# Side-chain swaps in a minibinder against a CDGSH-type Zn-finger domain

The target is the Zn-finger domain of a CDGSH type-containing protein from Actinomycetes.

Target sequence: MSTQETASEAAGPATPAATRITVVENGPLQVKGDVELVDHDGNAYQTRRTVFLCRCGQSASKPFCDGSHVRTQFSASERAGSTS

Starting binder sequence: NIIERFLRLNGISLSKVEIMKLPDKPGYKRDSFLYTPSKDRDILYNILFDKRKKTVYLHAMILDKGSVREYGVEVPLKEAEEKTLEFFTKVANQ

Computed backbone of the complex, before any changes:
């Protein structure tokens, strides 16, 4: 989150709606909110109100989750407090 | 087709479903959809047809207000329609 430290101007929130990305234990990144997902060349993917992105590297439909994390027994249960 | 049969057999409105079009890969076919039976529950379904192995991998992820449950099973392609409907329905009733 970017925080403006200047004096209290009446700058309205014309910024994008907050996007929440949840790291699903042993699974994908869940992205909720309005986002633009683009490939390396800047071409936009078709997205929905909720998108699931591969974290395990094994999806055959990258960047999207296809359930491979279950089939391959992907394991990642870290929590933000454990990243010291 | 199989998604439509699941919805019809369970009386599920299309307004509660978001179908995702996943990129195709040679030798495979993929379907994905998100079913939202209530505002606090999402169920992501993934279907991976492997034409070379003649199998279907069925995946579901239930997202309940801060908790996650996942299920996965691989079935023979020849049993796919019956097993997929059974799997989808069983997960939806969790």
């Amino acid at each position: 989150m970017s925080t403006q430290e200047t004096a209290s101007e009446a700058a309205g929130p014309a910024t994008p709606a907050a996007t929440r990305i949840t790291v699903v234990e042993n699974g994908p990144l869940q992205v909720k909110g309005d986002v633009e997902l683009v490939d390396h060349d800047g071409n936009a993917y078709q997205t929905r109100r909720t998108v699931f992105l591969c974290r395990c590297g094994q999806s055959a439909s990258k960047p999207f989750c296809d359930g491979s994390h279950v089939r391959t027994q992907f394991s990642a249960s870290e929590r933000a407090g454990s990243t010291s | 087709n199989i998604i439509e049969r699941f919805l019809r057999l369970n009386g599920i409105s299309l307004s509660k479903v978001e179908i995702m079009k996943l990129p195709d890969k040679p030798g495979y076919k993929r379907d994905s959809f998100l079913y939202t039976p209530s505002k606090d529950r999402d169920i992501l379904y993934n279907i991976l047809f492997d034409k070379r192995k003649k199998t279907v991998y069925l995946h579901a992820m239930i997202l309940d207000k801060g908790s996650v449950r996942e299920y996965g099973v691989e079935v023979p392609l020849k049993e796919a329609e019956e097993k997929t409907l059974e799997f989808f329905t069983k997960v939806a009733n969790q």

Every structure described here, like every gain, loss or neutral effect, is a computational estimate rather than a measurement.

## 1. L to V at position 22

Swapping L to V at position 22, in a binder loop, is predicted to be neutral. The leucine rests against target S61 and F64, while the shorter valine reaches only F64. The contact with the aromatic ring may be the more useful of the two, since giving up S61 has no apparent cost. The starting design remains the parent, the design on which the next swap is made.

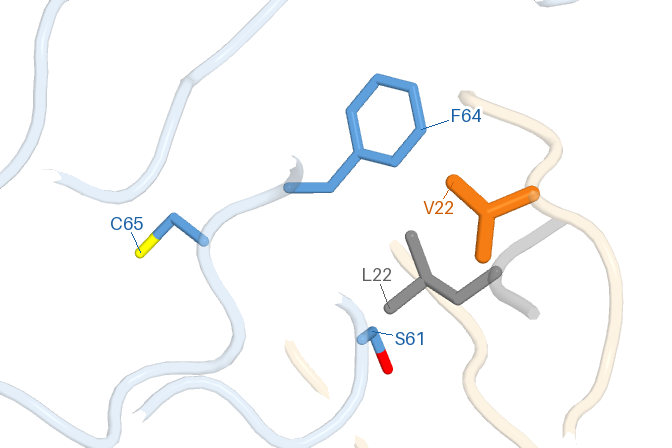
L to V at position 22, with the old side chain in gray, the new one in orange, and target S61, F64 and C65 in blue. In every panel, a dashed line is a polar contact in that particular model; the text goes by what most predictions agree on, which may be fewer bonds.

## 2. E to Y at position 70

The calculation disfavors E to Y at position 70, on the binder's fifth strand. In the parent, the glutamate hydrogen-bonds to target H69 and lies against both H69 and V70. The tyrosine variant cannot be placed reliably, so there are no new contacts from which to explain the result. The binder keeps E70.

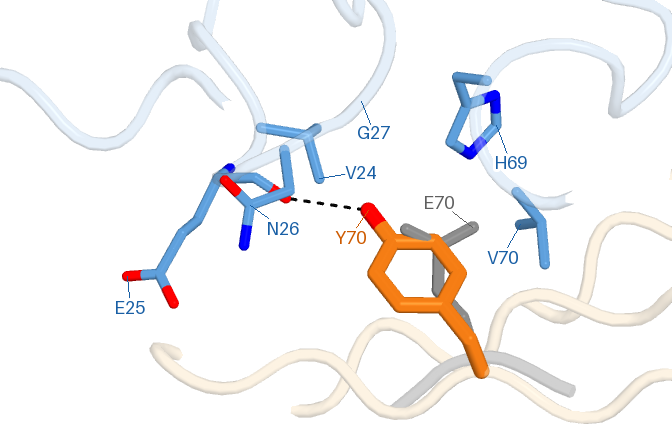
E to Y at position 70, shown with target residues V24 through G27, H69 and V70.

## 3. I to Y at position 19

On the first strand, I to Y at position 19 is predicted to be tolerated. Binder I19 makes a backbone hydrogen bond to target R48, whereas the tyrosine only grazes that residue. Neither side chain appears to contribute much to the interface, and the parent stays as it is.

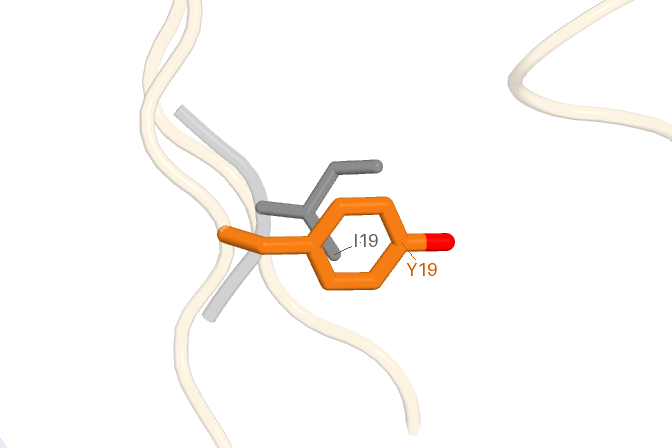
I to Y at position 19, with no target residue near enough to be drawn.

## 4. E to Q at position 18

E to Q at position 18, also on the first strand, makes no appreciable difference to the prediction. The glutamate lies along target R49 and forms a salt bridge with it. Glutamine gives up the charge but hydrogen-bonds to the backbone of target T50, and binder M20 picks up a contact with target F52. These gains may offset the lost ion pair. The swap is not carried forward.

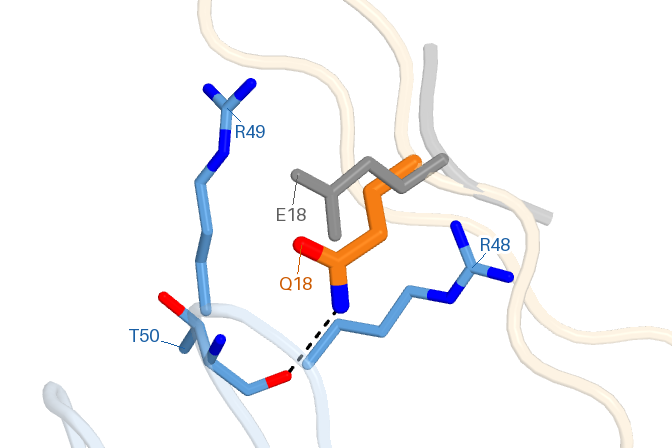
E to Q at position 18, beside target R48, R49 and T50.

## 5. R to L at position 30

R to L at position 30, on the second strand, is predicted to be strongly advantageous. The arginine sits against target A60 and S61 and hydrogen-bonds to S61. Leucine loses that bond and the A60 contact, but stays against S61 and now meets target D66.

The surroundings adjust as well. Binder Y28 gains contact with target A60, binder L48 with target D66, and binder Y57 with target G67, although binder L22 lets go of S61. A plausible reading is that a compact hydrophobic residue lets the sheet settle more snugly than a long, charged one that is costly to bury. This variant becomes the parent.

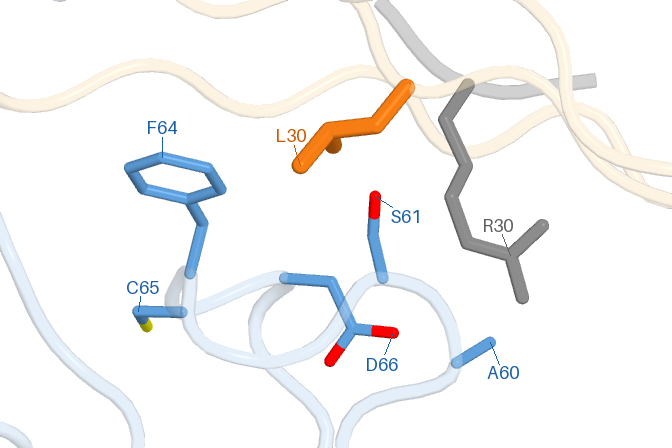
R to L at position 30, among target A60, S61, F64, C65 and D66.

## 6. E to L at position 4

In the first helix of the new parent, E to L at position 4 is predicted to be neutral. Neither residue makes lasting contact with the target, so the change from charged to hydrophobic probably goes unfelt at the interface. Binder E4 is retained.

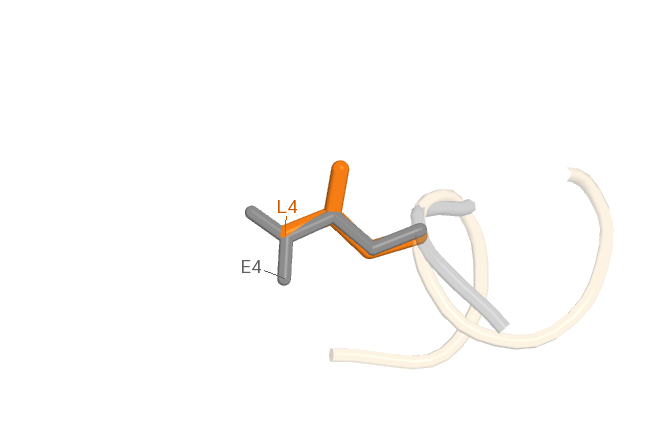
E to L at position 4, where no target residue is close enough to show.

## 7. E to Y at position 70

With L30 now in the binder, E to Y at position 70 is predicted to be severely damaging. The tyrosine hydrogen-bonds to the backbone of target E25 and G27 and rests on N26, H69 and V70. Elsewhere, binder K25 meets target S61 and binder H59 meets target H69.

What disappears is the glutamate's hydrogen bond to H69. That loss could contribute, but the contacts alone do not explain so large a penalty in a variant that touches more of the target. The parent is unchanged.

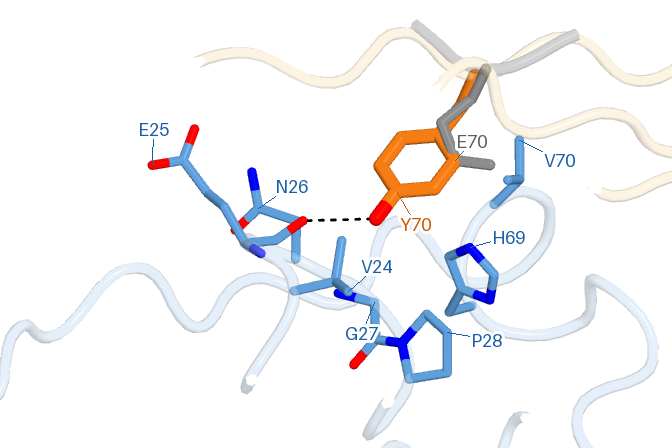
E to Y at position 70, with target residues V24 through P28, H69 and V70.

## 8. L to Y at position 48

L to Y at position 48, on the third strand, is strongly disfavored by the calculation. The leucine spans target A60 and D66, whereas tyrosine keeps only A60. Binder E18 also loses a hydrogen bond to the backbone of target T50. The missing D66 contact is one that arrived with L30, which suggests that the larger, flat ring fits poorly into the packing around these leucines. Binder L48 stays.

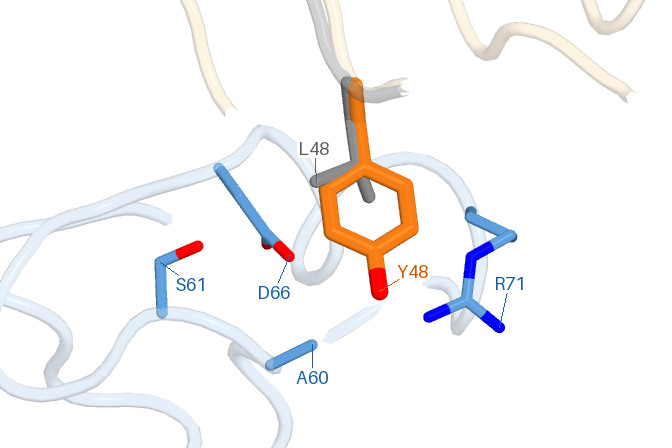
L to Y at position 48, near target A60, S61, D66 and R71.

## 9. K to F at position 25

The loop swap K to F at position 25 is predicted to be tolerated. Lysine hydrogen-bonds to the backbone of target A60. Phenylalanine instead leans on target S61, while binder P23 gains a contact with target Y45. This looks like an even exchange of a polar interaction for some packing, and the parent keeps its lysine.

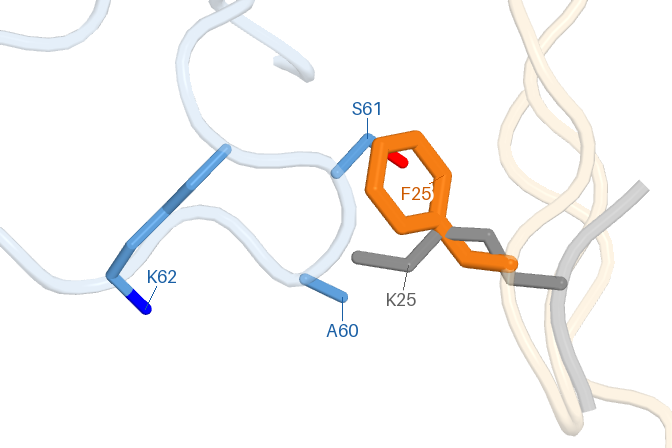
K to F at position 25, alongside target A60, S61 and K62.

## 10. K to G at position 21

A neutral result is predicted for K to G at position 21, in the loop after the first strand. Both residues merely brush target Q46, but contacts shift around them. Binder E18 and M20 gain packing against target T50, and binder I19 gains a backbone hydrogen bond to target R48. Meanwhile, M20 leaves target R48 and F64, and binder S32 loses its hydrogen bond to R48. The gains and losses seem to balance, and the glycine is not adopted.

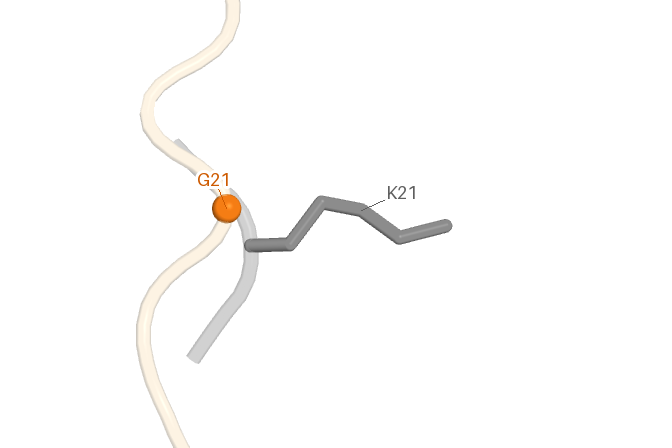
K to G at position 21, with no target residue within drawing distance.

## 11. E to K at position 18

Reversing a charge on the first strand, E to K at position 18, is predicted to be deleterious. In the current parent, the glutamate lies against target R48, forms a salt bridge with R49, and hydrogen-bonds to T50 and to the backbone of R49 and T50. Lysine holds no stable contact with the target.

Binder S32 also loses its bond to R48, and new contacts from binder K25 to target S61 and from binder Y57 to the backbone of target R71 do not compensate. Since glutamine is tolerated in the starting design, the likely problem is a positive charge facing two arginines, with no polar contact to replace those lost. E18 is kept.

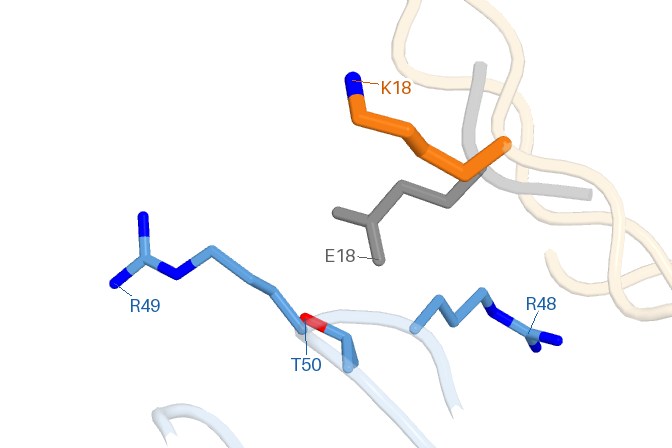
E to K at position 18, shown with target R48, R49 and T50.

## 12. V to L at position 68

V to L at position 68, on the fifth strand, is disfavored by the calculation. Both side chains touch target V24, but with leucine present, binder L63 loses its own contact with that residue. The longer side chain may crowd its neighbor, and β-branched valine is also generally better suited to a strand. The valine remains.

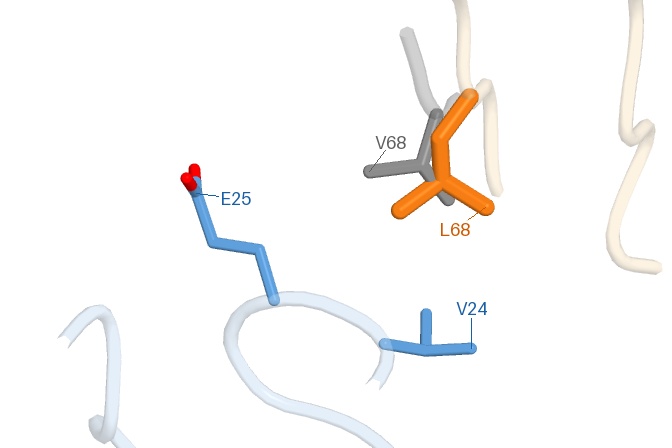
V to L at position 68, next to target V24 and E25.

## 13. N to Y at position 46

On the third strand, N to Y at position 46 is predicted to be highly deleterious. Asparagine sits against target D66. Tyrosine preserves that contact, adds target C65 and hydrogen-bonds to the C65 backbone.

Farther away, binder I19 gains a backbone bond to target R48 and binder K25 settles on target A60. However, binder E18 loses its bond to the backbone of target T50, binder M20 leaves target F64, and binder Y28 leaves A60. Such scattered changes suggest that making room for the ring disturbs the seating of the whole sheet. The parent retains N46.

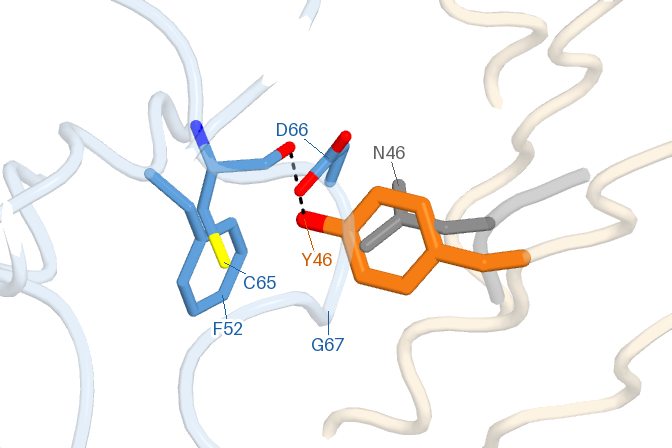
N to Y at position 46, among target F52, C65, D66 and G67.

## 14. F to Y at position 33

Adding a hydroxyl on the second strand, F to Y at position 33, is predicted to be neutral. Either ring makes only glancing contact with target R48, so the hydroxyl probably has little to do at the interface. Neighboring binder L34 gains contact with R48 without evident benefit, and the swap is set aside.

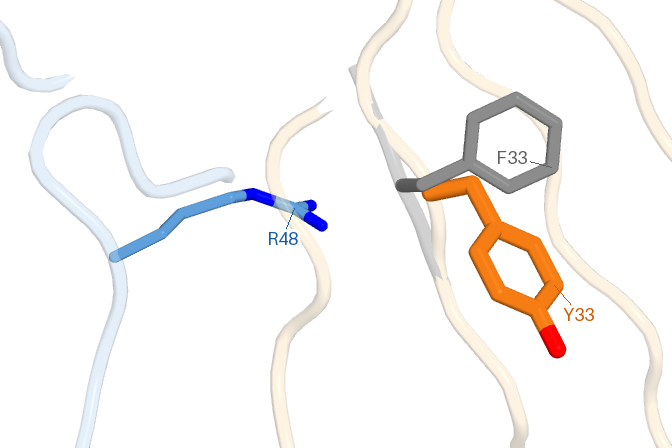
F to Y at position 33, with target R48.

## 15. E to R at position 70

The calculation strongly disfavors E to R at position 70, on the fifth strand. Arginine keeps the contact with target V70, lies against N26 and hydrogen-bonds to the backbone of E25, but it no longer touches or bonds to target H69. Binder H59 gains contact with that histidine, while binder E18 loses a bond to the backbone of target R49. A long, positive side chain may be a poor neighbor for H69, although the effects of charge and size cannot be separated here. The glutamate stays.

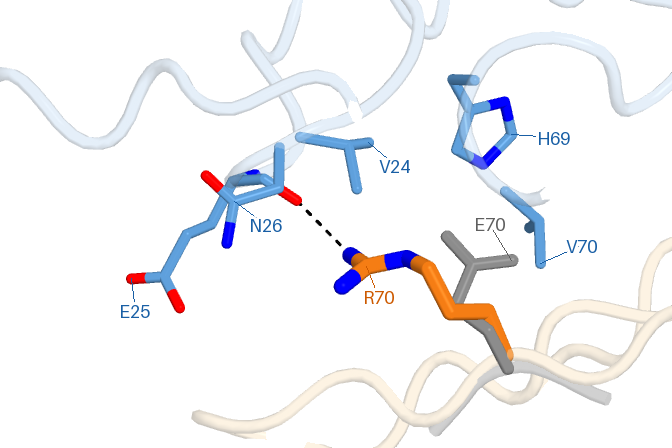
E to R at position 70, near target V24, E25, N26, H69 and V70.

## 16. L to W at position 44

L to W at position 44, on the third strand, is predicted to be very damaging. Tryptophan rests on target F52 as leucine does, finding no new partner for its extra bulk. Binder I19 gains a backbone bond to target R48, but binder M20 and S32 lose their contacts with that arginine, and binder L48 comes off target D66. The space over F52 appears to suit a leucine, with an indole displacing its surroundings. L44 is retained.

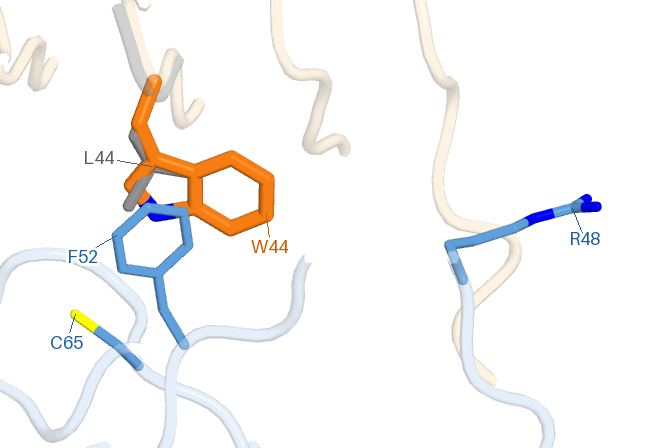
L to W at position 44, beside target R48, F52 and C65.

## 17. D to V at position 24

D to V at position 24, in the loop between the binder's first two strands, is predicted to be beneficial. The aspartate has no persistent target contact, whereas valine settles against target A60, whose methyl group is a natural partner for a small hydrophobic side chain.

Nearby, binder E18 gains a salt bridge with target R48 while losing its bonds to the backbone of R49 and T50. Binder I19 gains a backbone bond to R48, and binder M20 moves from R48 to target F52. The benefit may come from the new nonpolar contact, this rearrangement, or both. The variant becomes the parent.

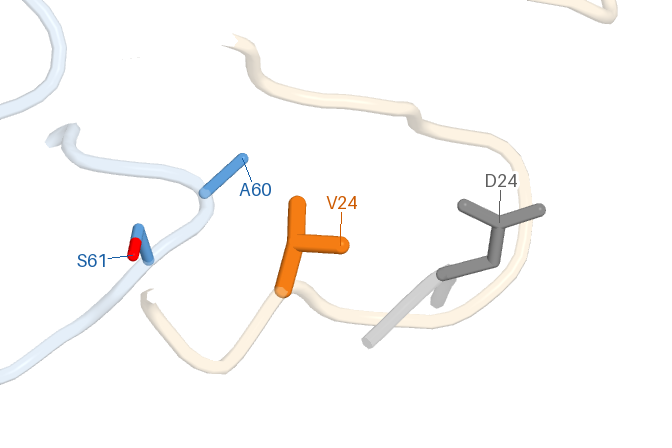
D to V at position 24, with the old binder laid onto the new pose beside target A60 and S61.

## 18. E to Y at position 70

In the parent carrying both V24 and L30, E to Y at position 70 is predicted to be tolerated. As in variant 7, tyrosine trades the hydrogen bond to target H69 for bonds to the backbone of target E25 and G27, and lies against N26, H69 and V70.

This time, binder H59 forms its own hydrogen bond to H69. Binder M61 also moves from target V24 to F52, and binder L63 gains target V24. The replacement bond from H59 may be why tyrosine carries no penalty here, though no variant isolates that effect. With no advantage predicted, the parent keeps E70.

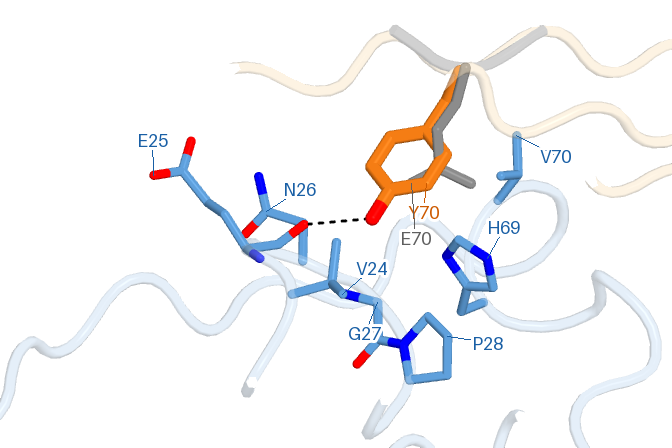
E to Y at position 70, shown beside target residues V24 through P28, H69 and V70.

## The best design and what the target wants

The best design of the series carries R to L at position 30 and D to V at position 24, and the calculation favors it strongly over the start. Its interface is modelled with confidence.

Final binder sequence: NIIERFLRLNGISLSKVEIMKLPVKPGYKLDSFLYTPSKDRDILYNILFDKRKKTVYLHAMILDKGSVREYGVEVPLKEAEEKTLEFFTKVANQ

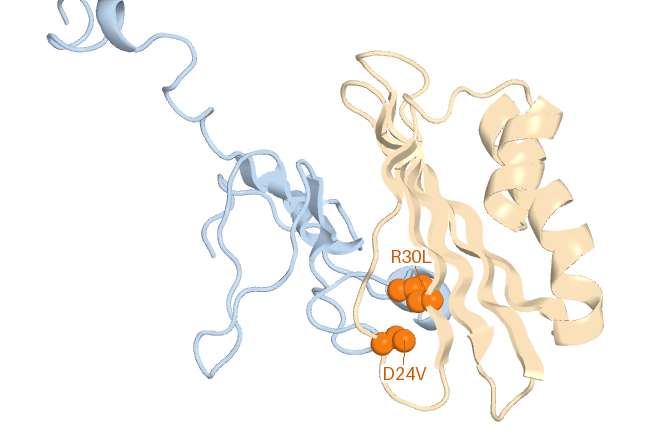
The whole final complex, with the target in pale blue, the binder in pale orange and the side chains that differ from the start as orange spheres.

The predictions favor compact hydrophobic side chains around target A60 and D66. Leucine at binder position 30 gives the largest benefit, valine at 24 adds to it, and leucine is much preferred to tyrosine at 48. In the final model, binder K25 and Y28 also meet target A60, while binder L22 and P23 cover target F64.

Another nonpolar patch centers on target F52, which is covered by binder M20, L34, L44 and L63. Binder M61 and V68 extend this packing to target V24. Where larger residues are tried on the sheet's contact face, they are generally disfavored: tryptophan at 44, tyrosine at 46 or 48, and even leucine at 68.

Among the polar contacts, the calculation prefers glutamate to lysine at binder position 18, opposite target R48 and R49, and tolerates glutamine in the starting design. Glutamate at 70 is the dependable partner for target H69. Arginine there is strongly disfavored, and tyrosine is tolerated only in the variant where binder H59 takes over the hydrogen bond. The salt bridge from binder D42 to target K32 and the contacts from binder Y57 to target R71 also belong to the modelled interface, but no swap tests them.

The swaps tried at binder positions 4, 19, 21, 22, 25 and 33 make little difference. Overall, the predictions favor modestly sized nonpolar residues on the target's packing surfaces and a hydrogen-bond partner for H69, while avoiding extra bulk on the third strand and positive charge at binder positions 18, 30 and 70.